The target is a TfoX N-terminal domain-containing protein from Nocardiaceae.

Target sequence: MAYDELLADRIRDALRDQESLREQKMFGGLAFMVRDRMVVCVGTENRALLVRVDGVREPEYLQLDGAHHAVMGKGRSMGEGWITVDAEALTSEQALQFWVGAALEHHADT

Starting binder sequence: GEKKEAEKELEAILKNKDNIPLELGYSLFLDKDVYAVIYFDEKTKDIFLRPFPALSKEKIKEYFEKYANQ

Computed backbone of the complex, before any changes:
């Protein structure tokens, strides 16, 4: 099972202006690192995008369509602010830009 | 030298108990292989990629395996 290459292309375009952008395969997906810290990870088709957002705002983000608290292997929580977004919730460019923007906001503040 | 300093930095990252080593990383930059470690920082809850251009893949893997099994 490979990551969603079409979504990866959309993410790559959305992050084009970020300095020190790196792409790294991990978790069976494709992680996008900005200044050596993960912003988002494109995963397999059922959970299309892993994002790191402001943990204080996580309850707000979890109310949005297709958003779920992220877990690691064995069901372990990654901590507040790690969210997965279903592929169905990312079909519009507006939705993609919202989640990428949320991740970049956290990344810039920390 | 440069390799010695890189090894010390790599070891410091991997020995730090707040870091959970996740995976060895690879990046292509100007057609060169740059190898890295990827880790989760328990304090910040962020995932970092730390490249070590001065070290070989084999050297990085050696340290990663030494500390990831603790």

Every structure and binding change described here was predicted by computer rather than measured.

## Trial 1

The binder was changed by I38M and K45D. Ile38, in its second strand, had rested against the target's Gln24 and Met26, while Lys45, in its third, made backbone hydrogen bonds to the target's Arg52 and Trp82. What followed for predicted binding was a large impairment.

The variant could not be placed reliably on the target. Reversing the charge at 45 or making 38 more flexible might have been responsible. The starting design remained the current lead.

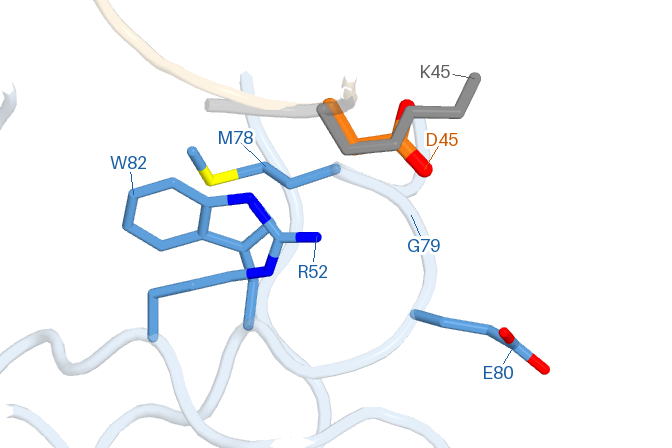
K45D near the target's Arg52, Glu80 and Trp82, with the old side chain gray, the new one orange and target residues blue. Here and below, any dashes link polar atoms that lie close in one sampled model; the text counts only contacts that most of the models share.

## Trial 2

K45Y and D46Q replaced neighbors in the binder's third strand. Lys45 had bonded through its backbone, and Asp46 had formed salt bridges with the target's Arg37 and Arg52 and a hydrogen bond with its His106. Compared with the current lead, the pair produced much looser predicted binding.

No dependable complex emerged, and both edits were dropped. Neutral glutamine cannot form salt bridges with arginine, a plausible cost, although the bulky tyrosine may also have interfered.

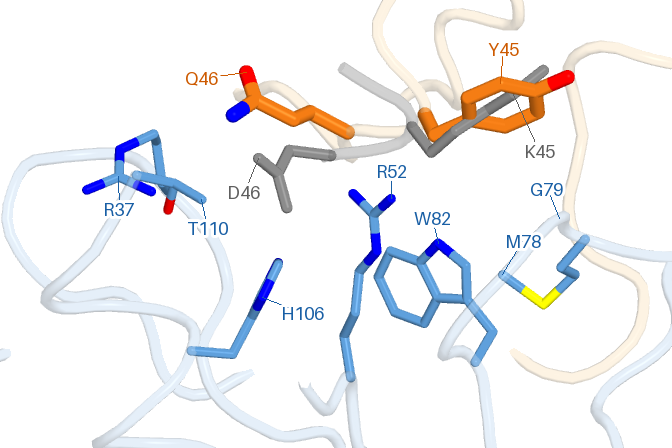
K45Y and D46Q near the target's Arg37, Arg52, Trp82 and His106.

## Trial 3

I38A, T44S and K45R came together. The binder's Ile38 had touched the target's Gln24 and Met26, and the backbones of its loop residue Thr44 and of Lys45 had bonded to the target's Arg52. What the edits did, basically, was leave predicted binding about as it was.

Ala38 reached only Met26, and Ser44 kept its backbone bond. Arg45 kept its own, added hydrogen bonds to the backbone of the target's Ser77 and Met78, and lay against Gly79. Those gains may have offset the lost packing. The current lead stayed unchanged.

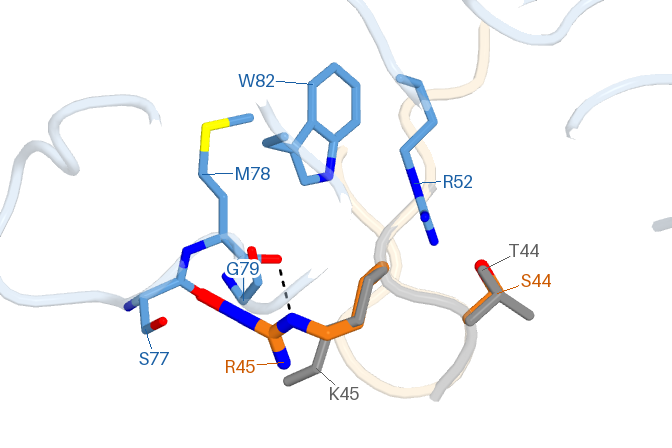
K45R and T44S near the target's Arg52, Ser77, Met78, Gly79 and Trp82.

## Trial 4

The edits were Y26F, K45M and F48M. The backbone of the binder's first-strand Tyr26 had bonded to the target's Gln24, that of Lys45 to Arg52 and Trp82, and Phe48 had leaned on the target's Arg37. I'd call the combination a heavy loser for predicted binding.

Its placement was uncertain, and it was discarded. Like the earlier large losses, it removed the positive charge at 45, which hinted that this side chain mattered without isolating it.

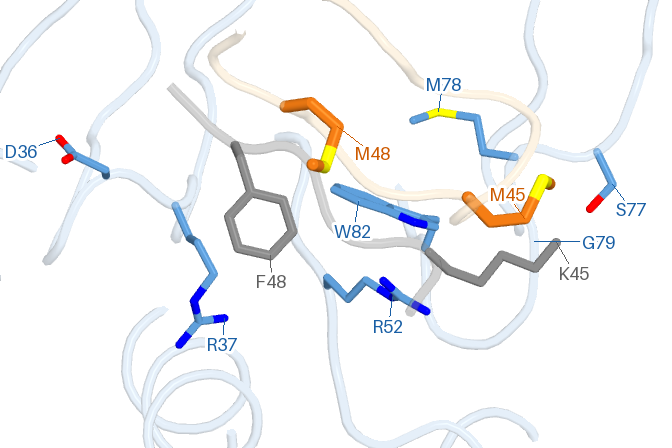
K45M and F48M near the target's Arg37, Arg52 and Trp82.

## Trial 5

F40M changed a second-strand binder residue that only grazed the target's Met78 and Trp82. L49H changed a third-strand leucine that nestled against the target's Gln24 and Met33 and shared a backbone hydrogen bond with its Asp36. The predicted outcome was a strongly destabilized complex.

No trustworthy arrangement was found, and neither edit was kept. A polar, flat histidine was probably a poor substitute for leucine beside a greasy methionine, though F40M could have contributed.

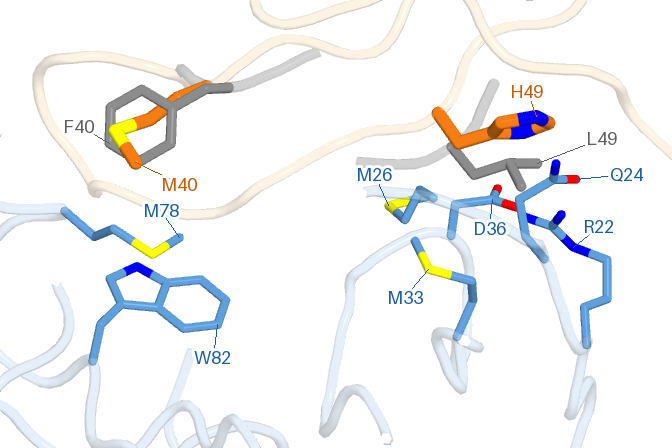
L49H and F40M near the target's Gln24, Met33, Asp36, Met78 and Trp82.

## Trial 6

The binder was changed by F29E alone, at a first-strand position that had made no lasting contact with the target. What followed was an enhancement of predicted binding.

Glu29 formed a salt bridge with the target's Arg22. The gain likely came from giving that positive side chain a negative partner. This variant became the current lead.

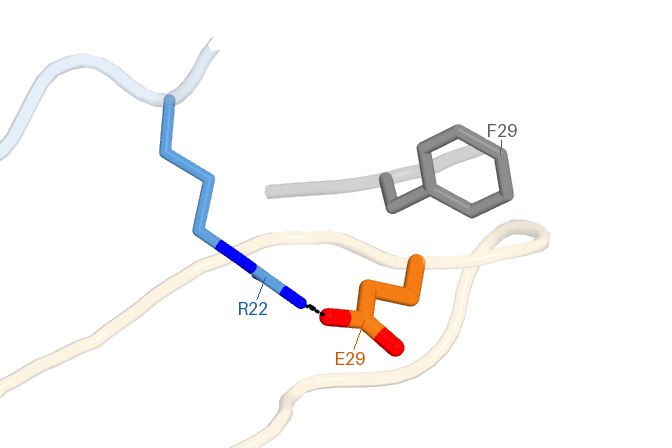
F29E beside the target's Arg22.

## Trial 7

E23M replaced the binder's first-strand Glu23, which lay against the target's Met26 and hydrogen-bonded to the backbone of its Phe27. Compared with the current lead, it produced far looser predicted binding.

Met23 still touched Met26, but the hydrogen bond was gone. Methionine apparently offered nothing to make up for it, and the edit was dropped.

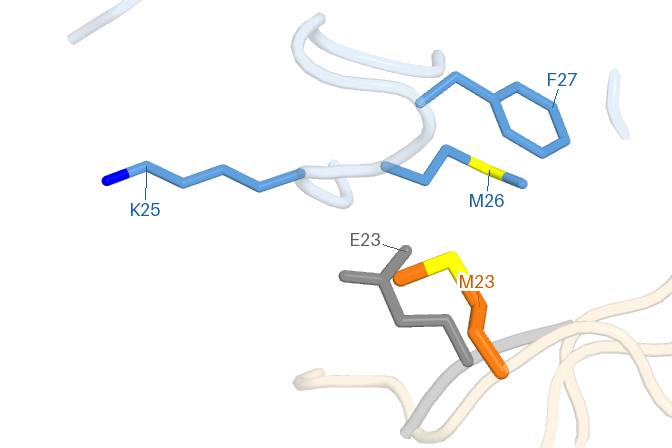
E23M beside the target's Met26 and Phe27.

## Trial 8

E23M was combined with F48L and Y63I. The binder's Glu23 had contacted the target's Met26 and Phe27, and Phe48 the target's Arg37, while Tyr63, in the second helix, had no regular partner on the target. What this set did, basically, was reduce predicted binding.

Met23 again touched only Met26, Leu48 stayed against Arg37, and Ile63 made no contact. The binder's Asp46 also lost its bond to the target's His106. The decline was milder than with E23M alone, so one or both companions may have helped. None was carried forward.

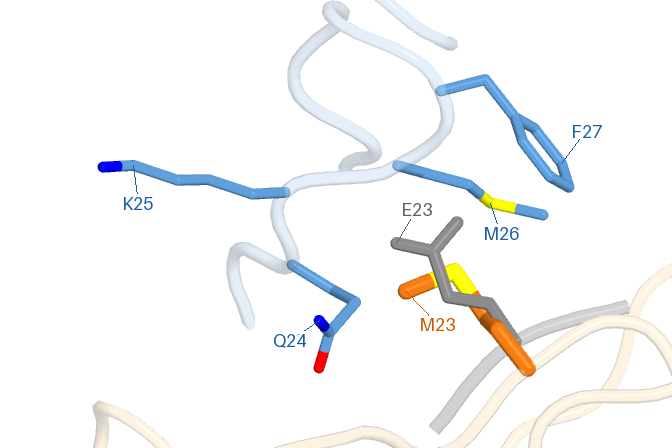
E23M near the target's Gln24, Met26 and Phe27.

## Trial 9

S27V, L28K and L30G altered the end of the binder's first strand and the following loop. Ser27 had hydrogen-bonded to the target's Arg22, whereas Leu28 and Leu30 had no persistent contacts. I'd call the trio a winner for predicted binding.

Val27 now rested against Arg22, Lys28 and Gly30 stayed clear of the target, and the binder's Glu23 gained packing with the target's Phe27. Valine favors strands and can lie along arginine's hydrocarbon stem, which may have helped, but the credit could not be divided. All three edits entered the current lead.

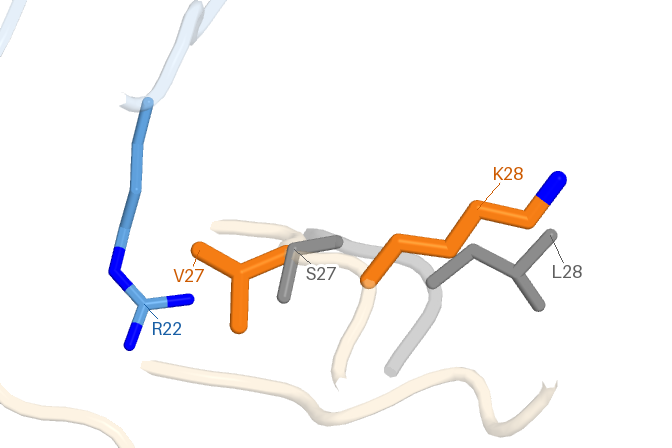
S27V and L28K near the target's Arg22.

## Trial 10

Next came F40V, K45D and L49R. The binder's Phe40 had brushed the target's Met78 and Trp82, Lys45 had a backbone bond to Trp82, and Leu49 sat against the target's Gln24 and Met33 while bonding to Asp36. The computed outcome was severe destabilization of the complex.

The variant had no convincing placement and was set aside. Arginine put a charge where leucine had packed, and K45D had appeared in an earlier loss, so several explanations remained open.

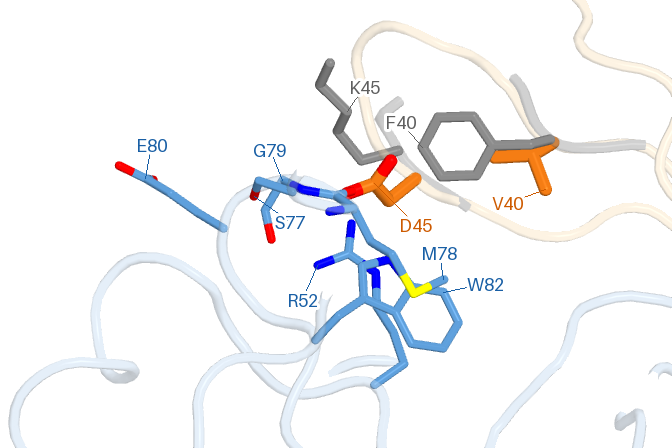
K45D and F40V, laid onto the earlier design's pose, near the target's Arg52, Met78, Glu80 and Trp82.

## Trial 11

The binder was changed by E23P and F48M. Glu23 had touched the target's Met26 and Phe27 and bonded to the latter's backbone, and Phe48 had lain along the target's Arg37. Predicted binding suffered a large impairment.

Pro23 made no sustained contact, while Met48 still met Arg37. The binder's Asp46 lost its salt bridge to Arg37, although Lys45 regained a backbone bond to the target's Arg52 and Leu49 gained packing with Asp36. Proline restricts the backbone and may have distorted the strand. Both edits were discarded.

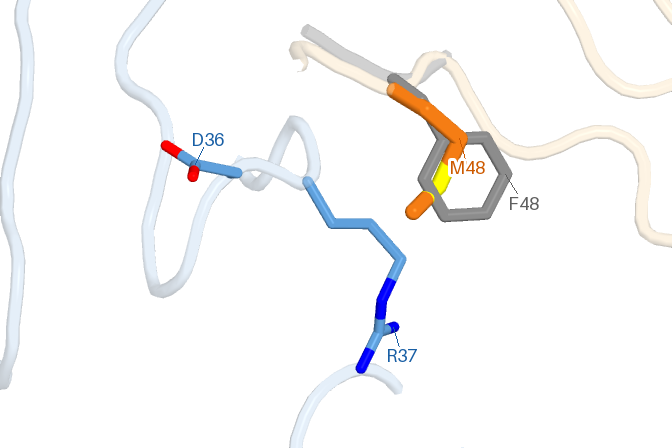
F48M beside the target's Asp36 and Arg37.

## Trial 12

E23I and F48L revisited the same binder positions, with Glu23 engaging the target's Met26 and Phe27 and Phe48 its Arg37. Compared with the current lead, they produced tighter predicted binding.

Ile23 lacked glutamate's hydrogen bond but touched both Met26 and Phe27, and Leu48 stayed on Arg37. The binder's Phe40 gained contact with the target's Met72. The shifts at Lys45, Asp46 and Leu49 seen in trial 11 recurred, so they did not explain the opposite result. Branched, strand-favoring isoleucine may have suited this nonpolar patch better than methionine or proline, though F48L could share the credit. Both edits joined the current lead.

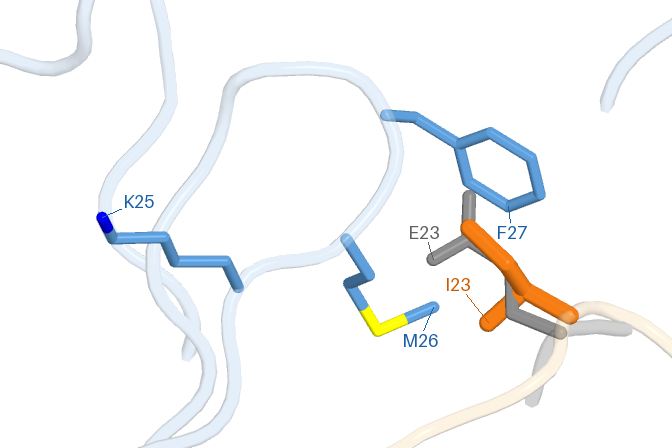
E23I beside the target's Met26 and Phe27.

## Trial 13

L22F, G25P and Y26F all fell in the binder's first strand. Leu22 had leaned on the target's Phe27, Gly25 had skimmed its Gln24, and Tyr26 had a backbone bond to Gln24. What they did, basically, was reduce predicted binding.

Phe22 kept the Phe27 contact and Pro25 pressed against Gln24, but Phe26 lost its bond. The binder's Lys28 gained a backbone bond to the target's Arg22, while Glu29 came close to the target's similarly charged Asp36. Proline may have shifted the strand, since removing tyrosine's hydroxyl need not break a backbone bond. The edits were dropped.

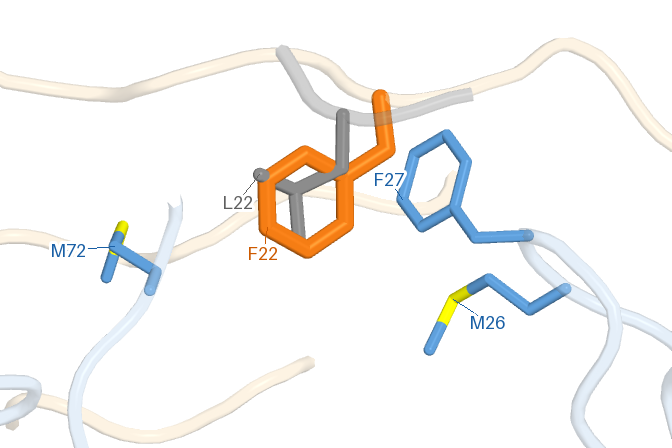
L22F near the target's Met26, Phe27 and Met72.

## Trial 14

L49H was tried alone. The binder's Leu49 had fitted among the target's Gln24, Met33 and Asp36, sharing a backbone bond with the last. I'd call this edit a major loser for predicted binding.

No reliable complex was obtained, and Leu49 stayed. This time the loss belonged to position 49, supporting the inference that the site needed leucine's nonpolar shape.

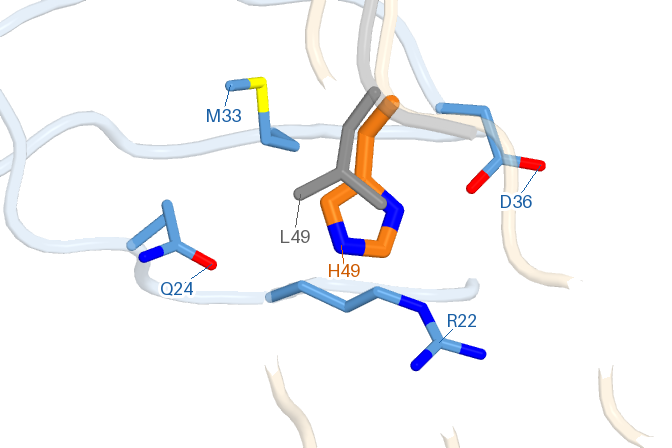
L49H among the target's Arg22, Gln24, Met33 and Asp36.

## Trial 15

The edits were I38Y, F40W and I47Y. The binder's Ile38 had contacted the target's Gln24, Met26 and Met33, and Phe40 its Met72 and Met78. Third-strand Ile47 had paired backbones with the target's Met38 and lain against Met38 and Trp82. The predicted outcome was a greatly destabilized complex.

The variant found no secure position and was rejected. Enlarging all three side chains at once probably overcrowded the interface.

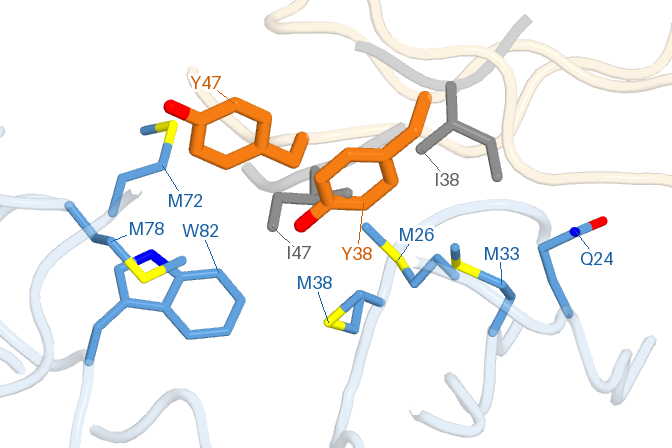
I47Y and I38Y, laid onto the earlier design's pose, near the target's Gln24, Met26, Met33, Met38 and Trp82.

## Trial 16

The binder was changed by L49A, shortening the leucine that sat among the target's Gln24, Met33 and Asp36. What followed for predicted binding was a severe impairment.

Again the placement was unreliable, and the current lead stood. Alanine is nonpolar and can make the same backbone bond, so the position seemed to require enough bulk to fill the site as well.

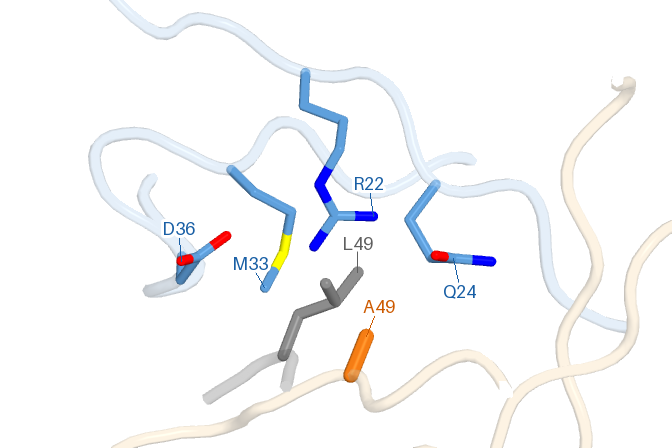
L49A among the target's Arg22, Gln24, Met33 and Asp36.

## Trial 17

I23F and L24G changed first-strand neighbors in the binder. Ile23 had rested on the target's Met26 and Phe27, and Leu24 had only just reached its Gln24. Compared with the current lead, the pair produced looser predicted binding.

Phe23 kept isoleucine's partners, but Gly24 touched nothing consistently. The binder's Leu22 lost the target's Phe27, and Tyr26 and Ile38 both lost Gln24, although Lys28 gained a backbone bond to Arg22. The larger ring or the flexible glycine may have unsettled the strand. Neither edit was kept.

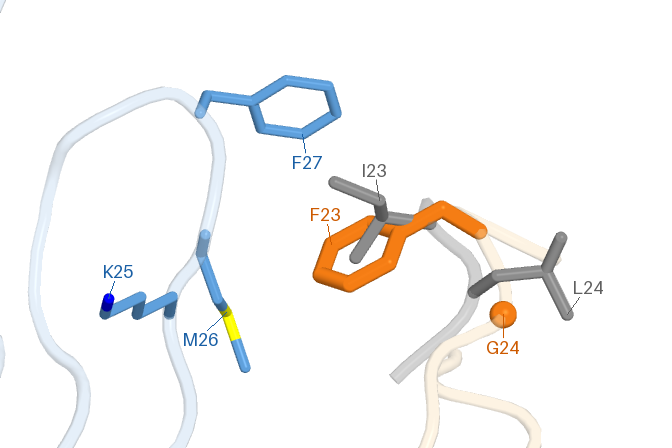
I23F and L24G near the target's Lys25, Met26 and Phe27.

## Trial 18

E2S and I60V lay in the binder's first and second helices, where neither original residue had a regular target contact. What they did, basically, was boost predicted binding.

The new residues also stayed off the target, while the binder's Lys28 gained a backbone bond to the target's Arg22. That bond had also appeared in losing variants, so the contacts did not explain the gain. Both edits passed into the current lead.

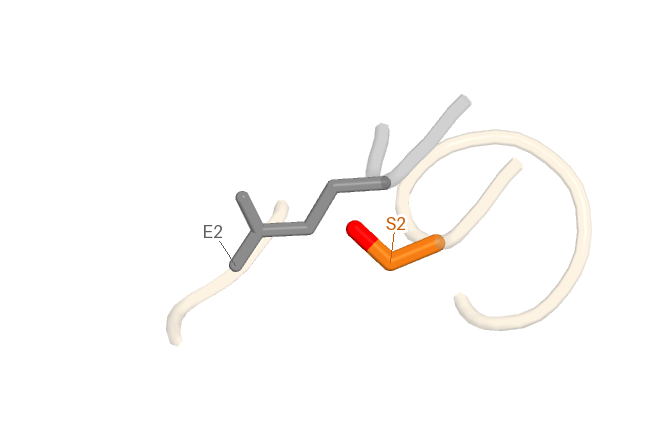
E2S, with no target residue close enough to be drawn.

## Trial 19

F40G, D46E and P51K came together. The binder's Phe40 had lightly touched the target's Met78 and Trp82, and third-strand Pro51 its Arg22 and Asp36. Asp46 had lain against the target's Arg37 and formed a salt bridge with Arg52. I'd call this set a heavy loser for predicted binding.

No credible complex emerged, and the edits were dropped. Glutamate kept the charge but changed its reach, glycine may have weakened the second strand, and lysine brought positive charge near Arg22. Any of these could have contributed.

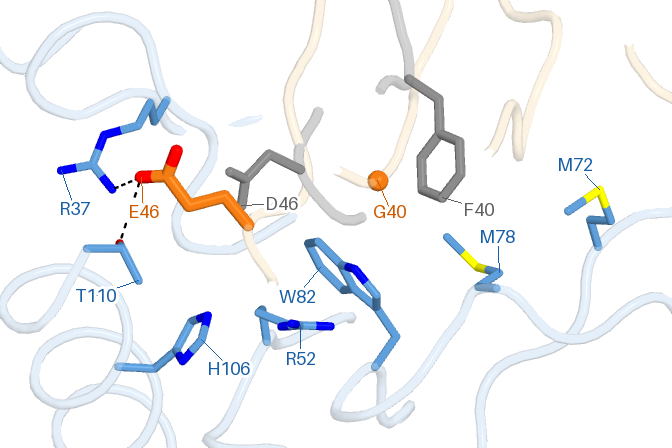
D46E and F40G near the target's Arg37, Arg52, Met78 and Trp82.

## The overall best design

The best design came from trial 18 and carried E2S, E23I, S27V, L28K, F29E, L30G, F48L and I60V. It was predicted to bind far better than the starting design, with a confidently modelled interface.

Final binder sequence: GSKKEAEKELEAILKNKDNIPLILGYVKEGDKDVYAVIYFDEKTKDILLRPFPALSKEKVKEYFEKYANQ

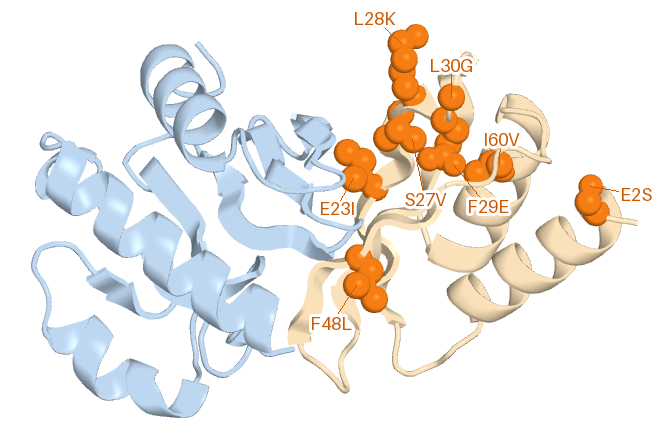
The whole final complex, with the target pale blue, the binder pale orange and side chains that differ from the start as orange spheres.

## What the target wants

The predictions favored a binder whose third strand paired with the target's backbone, Ile47 with Met38 and Leu49 with Asp36. Leucine at 49 was the clearest requirement, filling the space by the target's Arg22, Gln24 and Met33, where histidine and alanine each caused a large predicted loss. Nearby, the favored binder had Leu48 along the target's Arg37, Asp46 opposite Arg52, and backbone bonds from Thr44 and Lys45 to Arg52. Lysine or arginine suited position 45, whereas other residues appeared there only in losing combinations.

On the first strand, the predictions favored branched nonpolar side chains, with Leu22 and Ile23 at the target's Met26 and Phe27 patch and Val27 against its Arg22. An acidic residue at binder position 29, paired with Arg22, gave the one improvement traceable to a single edit.

The predictions argued against methionine at binder position 23. Less certainly, because the edits came in groups, they argued against proline or glycine within the strands, replacing Phe40 or Asp46, and crowding positions 38, 40 and 47 with larger aromatic rings.